# A helical minibinder against a bacterial CPCC domain protein

The target is a cysteine-rich CPCC domain-containing protein from bacteria, or possibly one domain of it.

Target sequence: MNYACPCCGYLTFDEKPCGSFEICPVCYWEDDNIQNDNPTRKGGANGVCLNEAKKNFAKFGAIKVEFVKTVRKPLPEESSRSID

Starting binder, 94 residues: HLSLKKTMKELNKIEQKLDKLKLTLKKVPKYKSKAEQREILKEIKNNRMGVIANDFSKLAKNVTSPEAIALYASLATRFAELQAMHDALWKAVN

Structure prediction before any mutation:
């Protein structure tokens, strides 16, 4: 069962994101549980806080501009389990 | 004991972590404050490098095919290079 990225919401994690430091391939958010749980916490694994990362993703498709060329579009199975 | 397909998937996750670490380390000298550089380098050392090292250790017994062995060795070399880069950056700010 895939789990939603705390930043972009796509189902890109194969385990619940609770501090594994795995990276979402769609937005490049790194699973830092302190930042996941504290959306205004800057620094950590991502530099930007979760709230800012969400705004950046909406604006230009990644958590920071330097990752724009390394992210990819979500796969169909990552977008939702909308069959019901 | 992971299958080859699952082993390669786990190695690709390690590769992604190394790619991000490289970009993060390359950004460190561009920060204006040495205090910010030290804090970023501390977090990398204390958290991110330890996570990557553990990922290699957990996967080592599953790396048995020639393809997996080659990728694992290549990623381990890249990790060692990034550790050296970190150490050089650390010395530069201390």
């Amino acid at each position: 069962m895939n789990y939603a990225c705390p930043c972009c919401g796509y189902l890109t994690f194969d385990e619940k994101p609770c501090g594994s430091f795995e990276i979402c391939p769609v937005c490049y958010w790194e699973d830092d549980n302190i930042q996941n749980d504290n959306p205004t916490r800057k620094g950590g694994a991502n530099g930007v806080c979760l709230n800012e990362a969400k705004k950046n993703f909406a604006k230009f498709g990644a958590i920071k501009v330097e990752f724009v060329k390394t992210v990819r579009k979500p796969l169909p199975e990552e977008s939702s389990r909308s069959i019901d | 004991h992971l299958s080859l397909k699952k082993t390669m998937k786990e190695l690709n996750k390690i590769e992604q972590k190394l790619d991000k670490l490289k970009l993060t380390l390359k950004k460190v000298p561009k920060y204006k404050s040495k205090a910010e550089q030290r804090e970023i380098l501390k977090e990398i050392k204390n958290n991110r490098m330890g996570v990557i090292a553990n990922d290699f250790s957990k996967l080592a017994k599953n790396v048995t095919s020639p393809e997996a062995i080659a990728l694992y060795a290549s990623l381990a070399t890249r990790f060692a290079e990034l550790q050296a880069m970190h150490d050089a950056l650390w010395k530069a700010v201390n």

The site centres on target strand residues F21, E22, I23, Y28 and E30, which mix hydrophobic surface with negative charge. Around them, the target presents D14 and S20 in loops, a loop stretch from R41 to G47, and F67 on a helix. The binder meets this surface with helices 1 and 2.

All structures and outcomes here are computed rather than measured, and each effect on binding reflects how a structure prediction model judges the interface. Every step makes one or more substitutions in the template, meaning the best design so far, and is compared with it. Substitutions are always in the binder, and target residues are marked as such.

## Helix 2 and the edges of the site

The first step is E43R, on helix 2, where the glutamate rests against target G44. The variant comes out behind in the prediction, and the model cannot place it reliably. Target R41 lies in the same loop, so the added positive charge may be repelled.

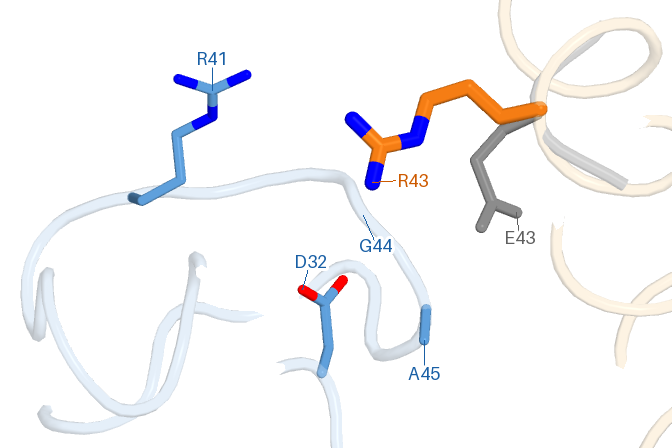
E43R overlaid on the template's pose near target D32, R41, G44 and A45, with the old side chain in gray, the new one in orange and target residues in blue. Throughout, dashed lines are the polar contacts of just the one model drawn; some don't hold up in repeat predictions, and the text doesn't count them.

V51Y replaces a helix 2 valine that sits against the ring of target F21. Predicted binding is weaker, and no dependable arrangement of the complex emerges. Tyrosine is much larger and carries a hydroxyl, so it probably fits poorly where a compact hydrocarbon side chain lies.

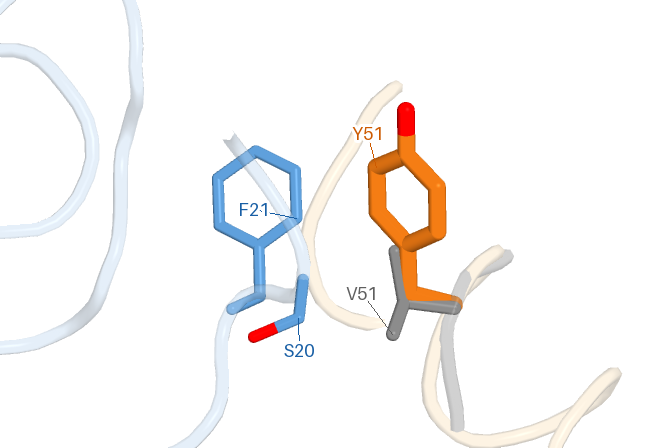
V51Y beside target S20 and F21.

On helix 1, K9L changes a lysine that forms a salt bridge with target D14. The predicted effect is negative, with the binder's position left uncertain. Leucine cannot pair with a carboxylate, which is the likely cost. The starting design remains the template.

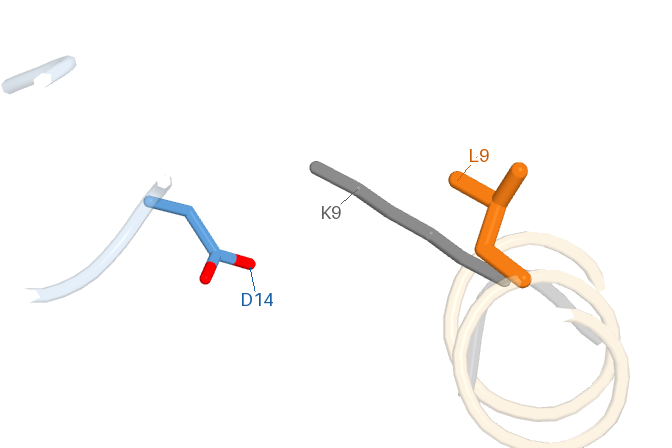
K9L beside target D14.

## Helix 3 and the contacts along the target strands

S74K alters a helix 3 serine that has no lasting contact with the target. This variant is predicted to bind better and becomes the template. The lysine makes no lasting contact either, so the contacts do not explain the gain. An effect on the helix itself or on overall charge is possible.

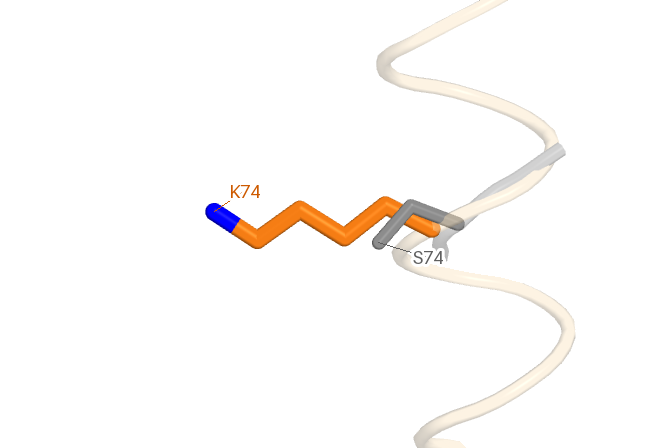
S74K, with no target residue close enough to be drawn.

K17W acts on helix 1, where the lysine lies across target E22 and I23. The design comes out far behind in the prediction and has no reliable placement. A flexible, positive side chain plausibly suits an acid next to a hydrophobic residue, whereas the rigid indole adds bulk and removes the charge.

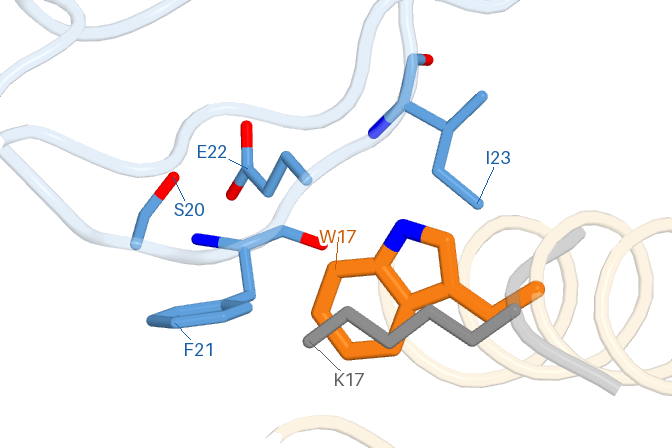
K17W overlaid on the template's pose, with target S20, F21, E22 and I23.

The next step combines K9F, Q16V and R48K. In the template, K9 pairs with target D14 and Q16 touches target P25. R48, on helix 2, lies against target E30 and A45, forming a salt bridge to the former and a hydrogen bond to the backbone of the latter. Predicted binding is much weaker, and the model settles on no clear complex. Disrupted polar contacts are a reasonable suspect, but the loss cannot be assigned to any one substitution.

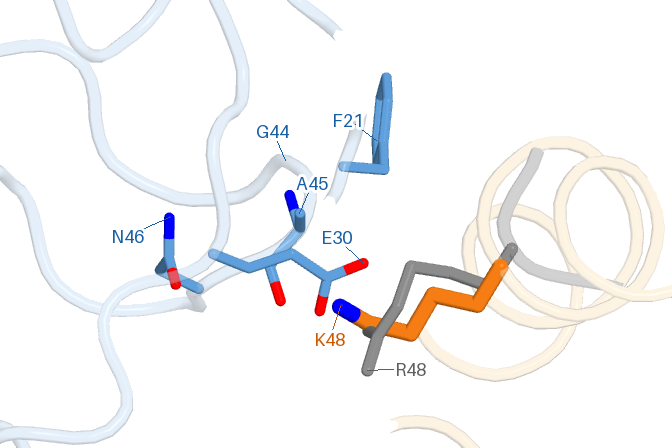
R48K overlaid on the template's pose, with target F21, E30, G44, A45 and N46.

## Helix 1 against target I23, Y28 and E30

K20R changes a lysine that reaches among target I23, Y28 and F67. Its amine forms a salt bridge with target E30 and hydrogen bonds to target N46 and the backbone of target Y28. The predicted effect is positive, and R20 is carried forward.

Arginine keeps those interactions, presses against target E30 and adds a hydrogen bond to the backbone of target A45. Its broad guanidinium group can probably serve more acceptors at once than an amine can. Elsewhere, binder K17 trades its contact with target I23 for a hydrogen bond to the backbone of target S20. Binder K27 pairs with target E66 while nearing the like charge of target K64, and binder E43 leaves target G44.

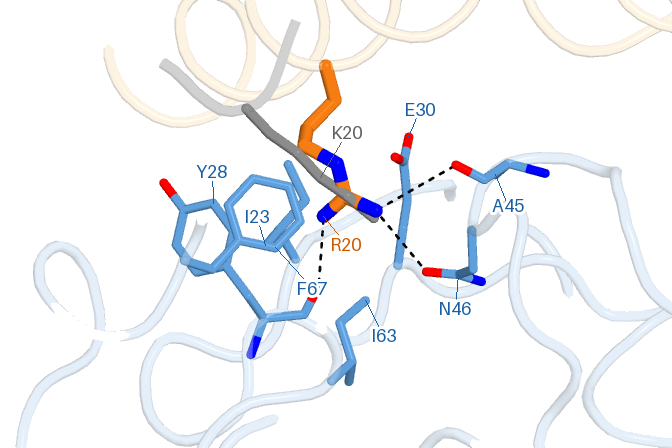
K20R among target I23, Y28, E30, A45, N46 and F67.

One helical turn away, Q16T replaces a glutamine that now only grazes target I23 and Y28. The variant is predicted to bind worse and is set aside. Threonine settles against both residues, and binder K17 regains target I23, so the contacts do not account for the result. Threonine's lower preference for helices may play a part.

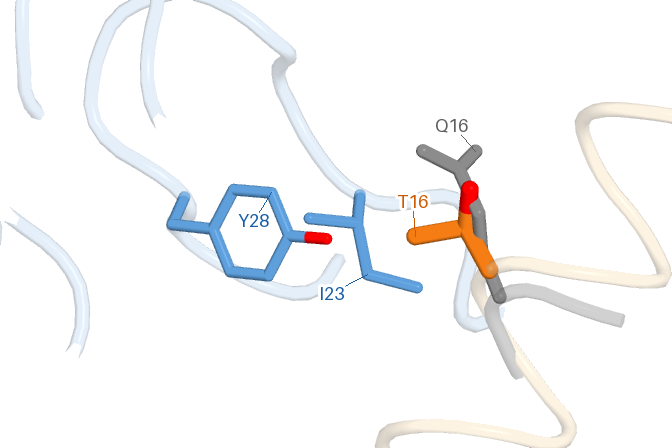
Q16T beside target I23 and Y28.

R20I exchanges the arginine that lies among target I23, Y28 and F67 and bonds to target E30, N46 and nearby backbone. Predicted binding is far weaker, with no trustworthy docked structure. Isoleucine offers hydrophobic surface, but its short side chain has neither charge nor hydrogen bond donors. This pocket appears to need the polar tip as well as the aliphatic stem.

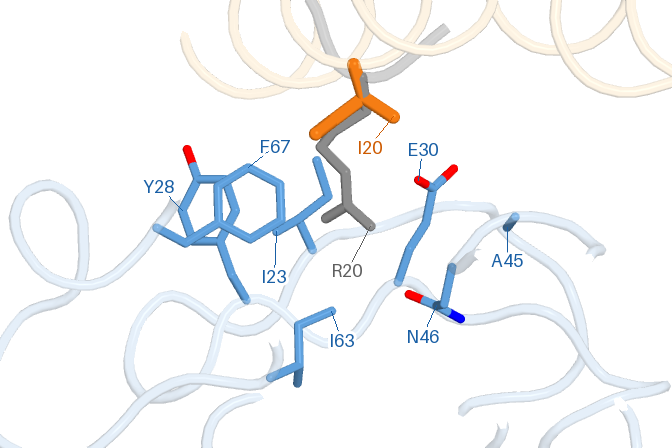
R20I among target I23, Y28, E30, A45, N46 and F67.

K13R, Q16T and K27D then arrive together on helix 1. Beforehand, K13 forms salt bridges with target D14 and E22, Q16 skims target I23 and Y28, and K27 pairs with target E66 close to target K64. The combination comes out ahead in the prediction, and all three substitutions enter the template.

R13 pairs with target D14 alone, T16 rests on target I23, and D27 has no persistent partner. Binder K17 gains a salt bridge to target E22 and contact with target I23, while binder D55 approaches the like charge of target E22. Since Q16T alone is unfavorable, the benefit presumably comes from the other substitutions or from their interplay with it.

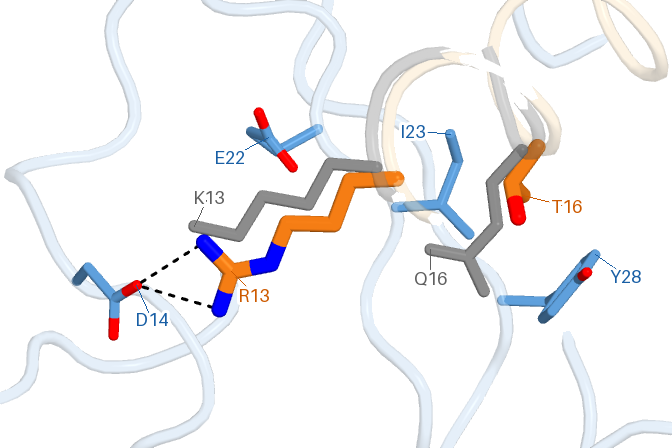
K13R and Q16T with target D14, E22, I23 and Y28.

## Helix 3 and the charged positions of the interface

A80E puts an acid on helix 3, in place of an alanine that does not engage the target. Predicted binding is essentially unchanged, and the template keeps its alanine. The glutamate also finds no partner, as expected for a position outside the interface.

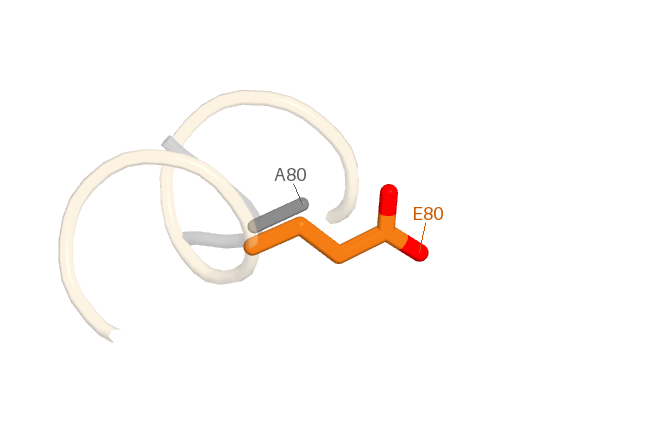
A80E, with no target residue near enough to be shown.

R48D reverses the charge of the arginine that now lies against target F21 and A45 and pairs with target E30. The predicted effect is strongly negative, and the binder has no well-defined position. Aspartate is probably too short to cover the same surface, and it presents a negative charge to an acidic partner.

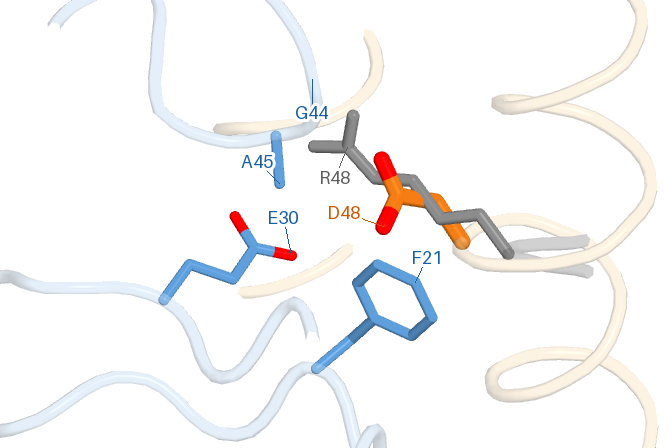
R48D overlaid on the template's pose, with target F21, E30, G44 and A45.

Another step joins K17M, E43I and R48E. K17 runs along target F21, E22 and I23, with a salt bridge to that glutamate and a hydrogen bond to the backbone of target S20. E43 pairs with target R41 in this template, and R48 with target E30. The variant is predicted to bind much worse, and its contacts cannot be read with confidence. Each substitution removes a charge used in a salt bridge. The reversal at position 48 resembles R48D, though its share is not isolated here.

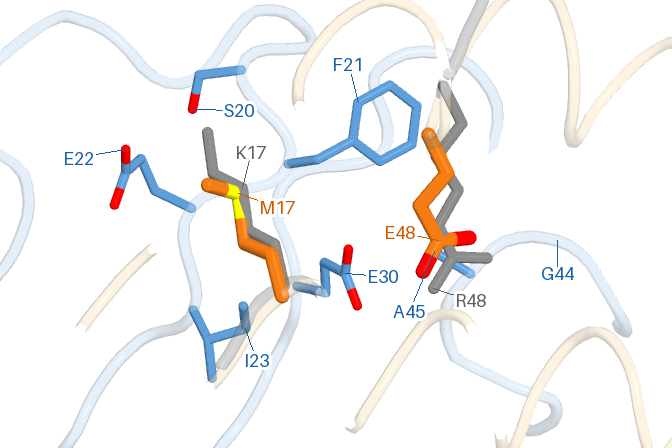
K17M and R48E overlaid on the template's pose, with target S20, F21, E22, I23, E30 and A45.

## The target loop at G43 and G44

Y31S shortens a tyrosine in a binder loop that brushes target G43. The variant comes out about level in the prediction and is not adopted. Serine makes no sustained contact, which suggests that the ring's light touch contributes little.

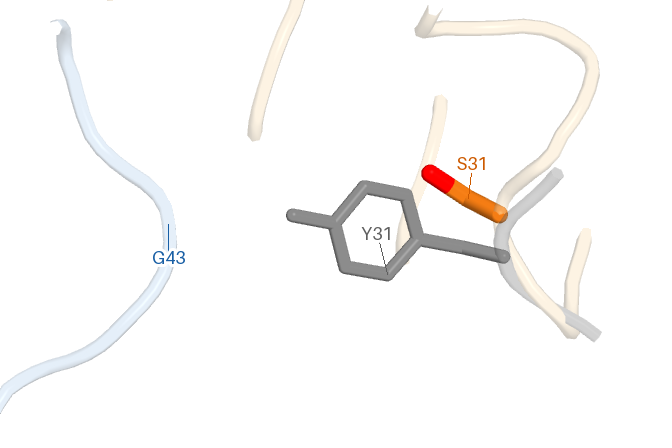
Y31S beside target G43.

I40L swaps a helix 2 isoleucine, which has no stable target contact, for its isomer. Predicted binding is stronger, and L40 joins the template. Leucine lies against target G44, binder E39 gains a salt bridge with target R41, and binder E10 is no longer close to the like charge of target D14. Glycine leaves the backbone exposed, and leucine, branching farther from its own backbone, may reach that surface more easily.

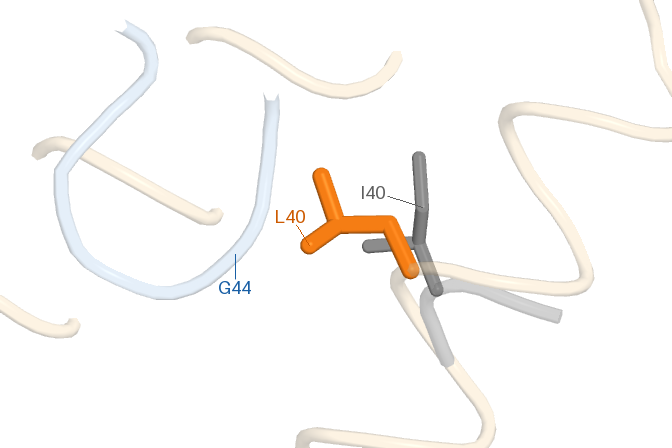
I40L beside target G44.

## Helix 2 against target F21 and E30

T16Q, R48Q and N62H are made together. T16 touches target I23, R48 contacts target F21 and A45 while pairing with target E30, and N62 on helix 2 has no regular partner. The design falls far behind in the prediction.

Q48 still touches target F21 and A45 but has no salt bridge, Q16 only grazes target I23 and Y28, and H62 stays unengaged. Binder R20 loses its packing against target I23 and Y28, and binder E39 parts from target R41, although binder D27 gains a pairing with target K64. Losing the arginine at position 48 is a plausible cause, but this step does not separate it from the rest.

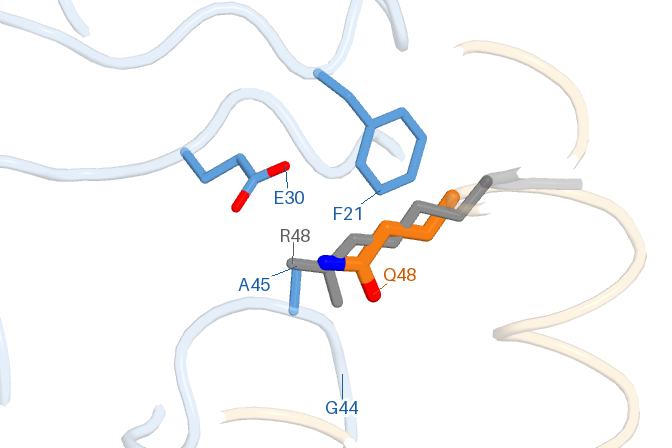
R48Q with target F21, E30, G44 and A45.

R48K on its own changes the same arginine, with its contacts to target F21, E30 and A45, while preserving the charge. Predicted binding is much weaker. Lysine retains the salt bridge to target E30 and the contact with target F21, but it no longer meets target A45, and binder E39 again loses target R41. Positive charge alone is evidently insufficient. The longer reach and flat guanidinium of arginine probably let it engage strand and loop together.

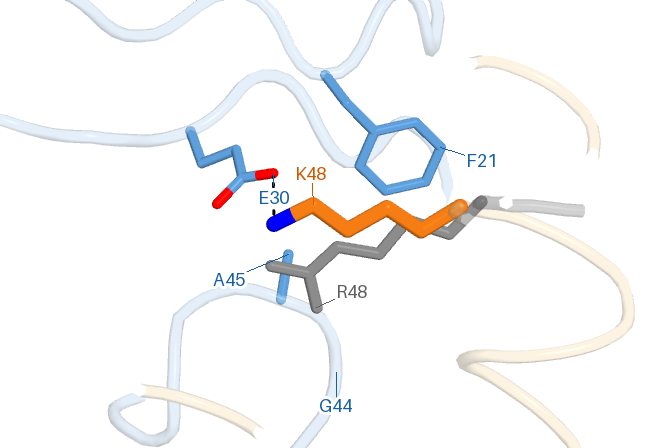
R48K with target F21, E30, G44 and A45.

L23F, E43R and V51I span both contacting helices. In the template, L23 leans on target F67, E43 has no consistent partner, and V51 covers target S20 and F21. The predicted effect is large and negative.

F23 spreads over target K64, E66 and F67. R43 pairs with target D32 but sits near the positive target R41, and I51 touches only target F21. Binder K17 loses its hold on target S20 and F21, even as T16 gains contact with target Y28 and R48 packs against target E30. The larger side chains may shift the binder out of its fit, though none can be blamed individually.

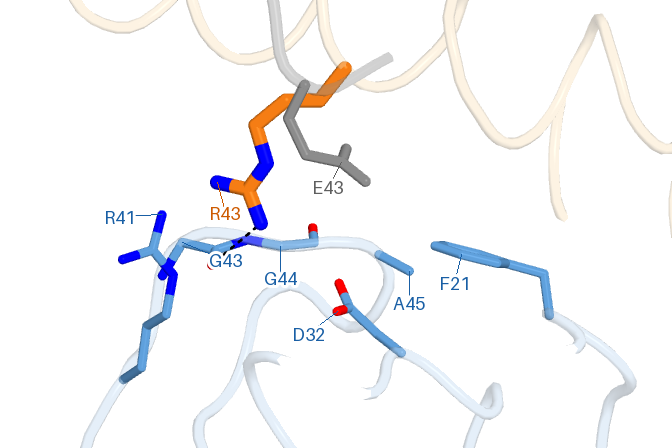
E43R with target D32, R41, G43, G44 and A45.

V51N places an amide where valine lies against target S20 and F21. The variant is predicted to bind far worse, and the model finds no convincing placement. Asparagine is similar in size but polar, and is probably costly to bury against a phenyl ring. Together with V51Y, this points to a preference for a small nonpolar side chain.

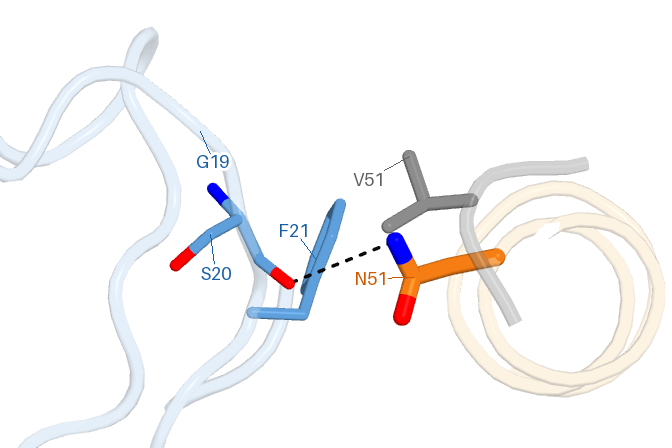
V51N beside target G19, S20 and F21.

## The whole interface

The best design carries K13R, Q16T, K20R, K27D, I40L and S74K. It is predicted to bind far better than the starting binder, and its interface is modelled with confidence.

Final sequence: HLSLKKTMKELNRIETKLDRLKLTLKDVPKYKSKAEQRELLKEIKNNRMGVIANDFSKLAKNVTSPEAIALYAKLATRFAELQAMHDALWKAVN

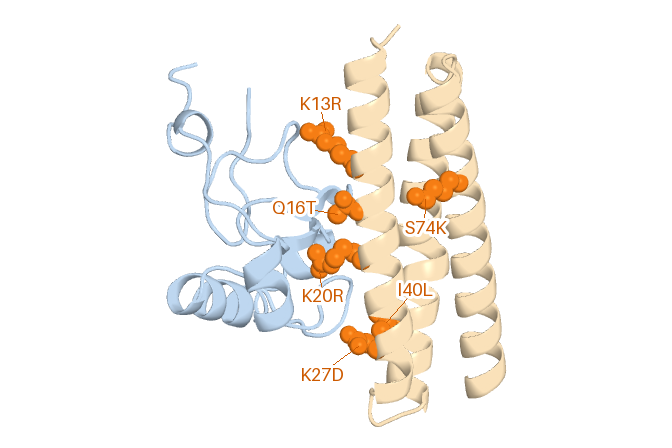
The final complex, with the target in pale blue, the binder in pale orange and side chains that differ from the start as orange spheres.

The predictions favor arginines at binder positions 20 and 48, converging on target E30 from helices 1 and 2. R20 combines packing among target I23, Y28 and F67 with hydrogen bonds, while R48 spans target F21 and A45. Arginine is preferred to lysine at both positions, by a wide margin at 48. Long, positive side chains also suit the acidic patch beside them, with K17 along target S20 to I23 and R13 at target D14. Lysine is favored over leucine at position 9, although its salt bridge is absent from the final model.

Around these charges, the predictions favor modest hydrophobic side chains: valine at 51 against target F21 and leucine at 40 against target G44. L23 on target F67 fits this pattern but is never varied alone. Positions 31 and 80 tolerate the substitutions tried, and lysine at 74 helps without a visible contact.

The changes to avoid, by these predictions, are hydrophobic replacements for the basic residues of helix 1, a shorter or acidic residue at 48, a bulky or polar one at 51, and arginine at 43 near target R41.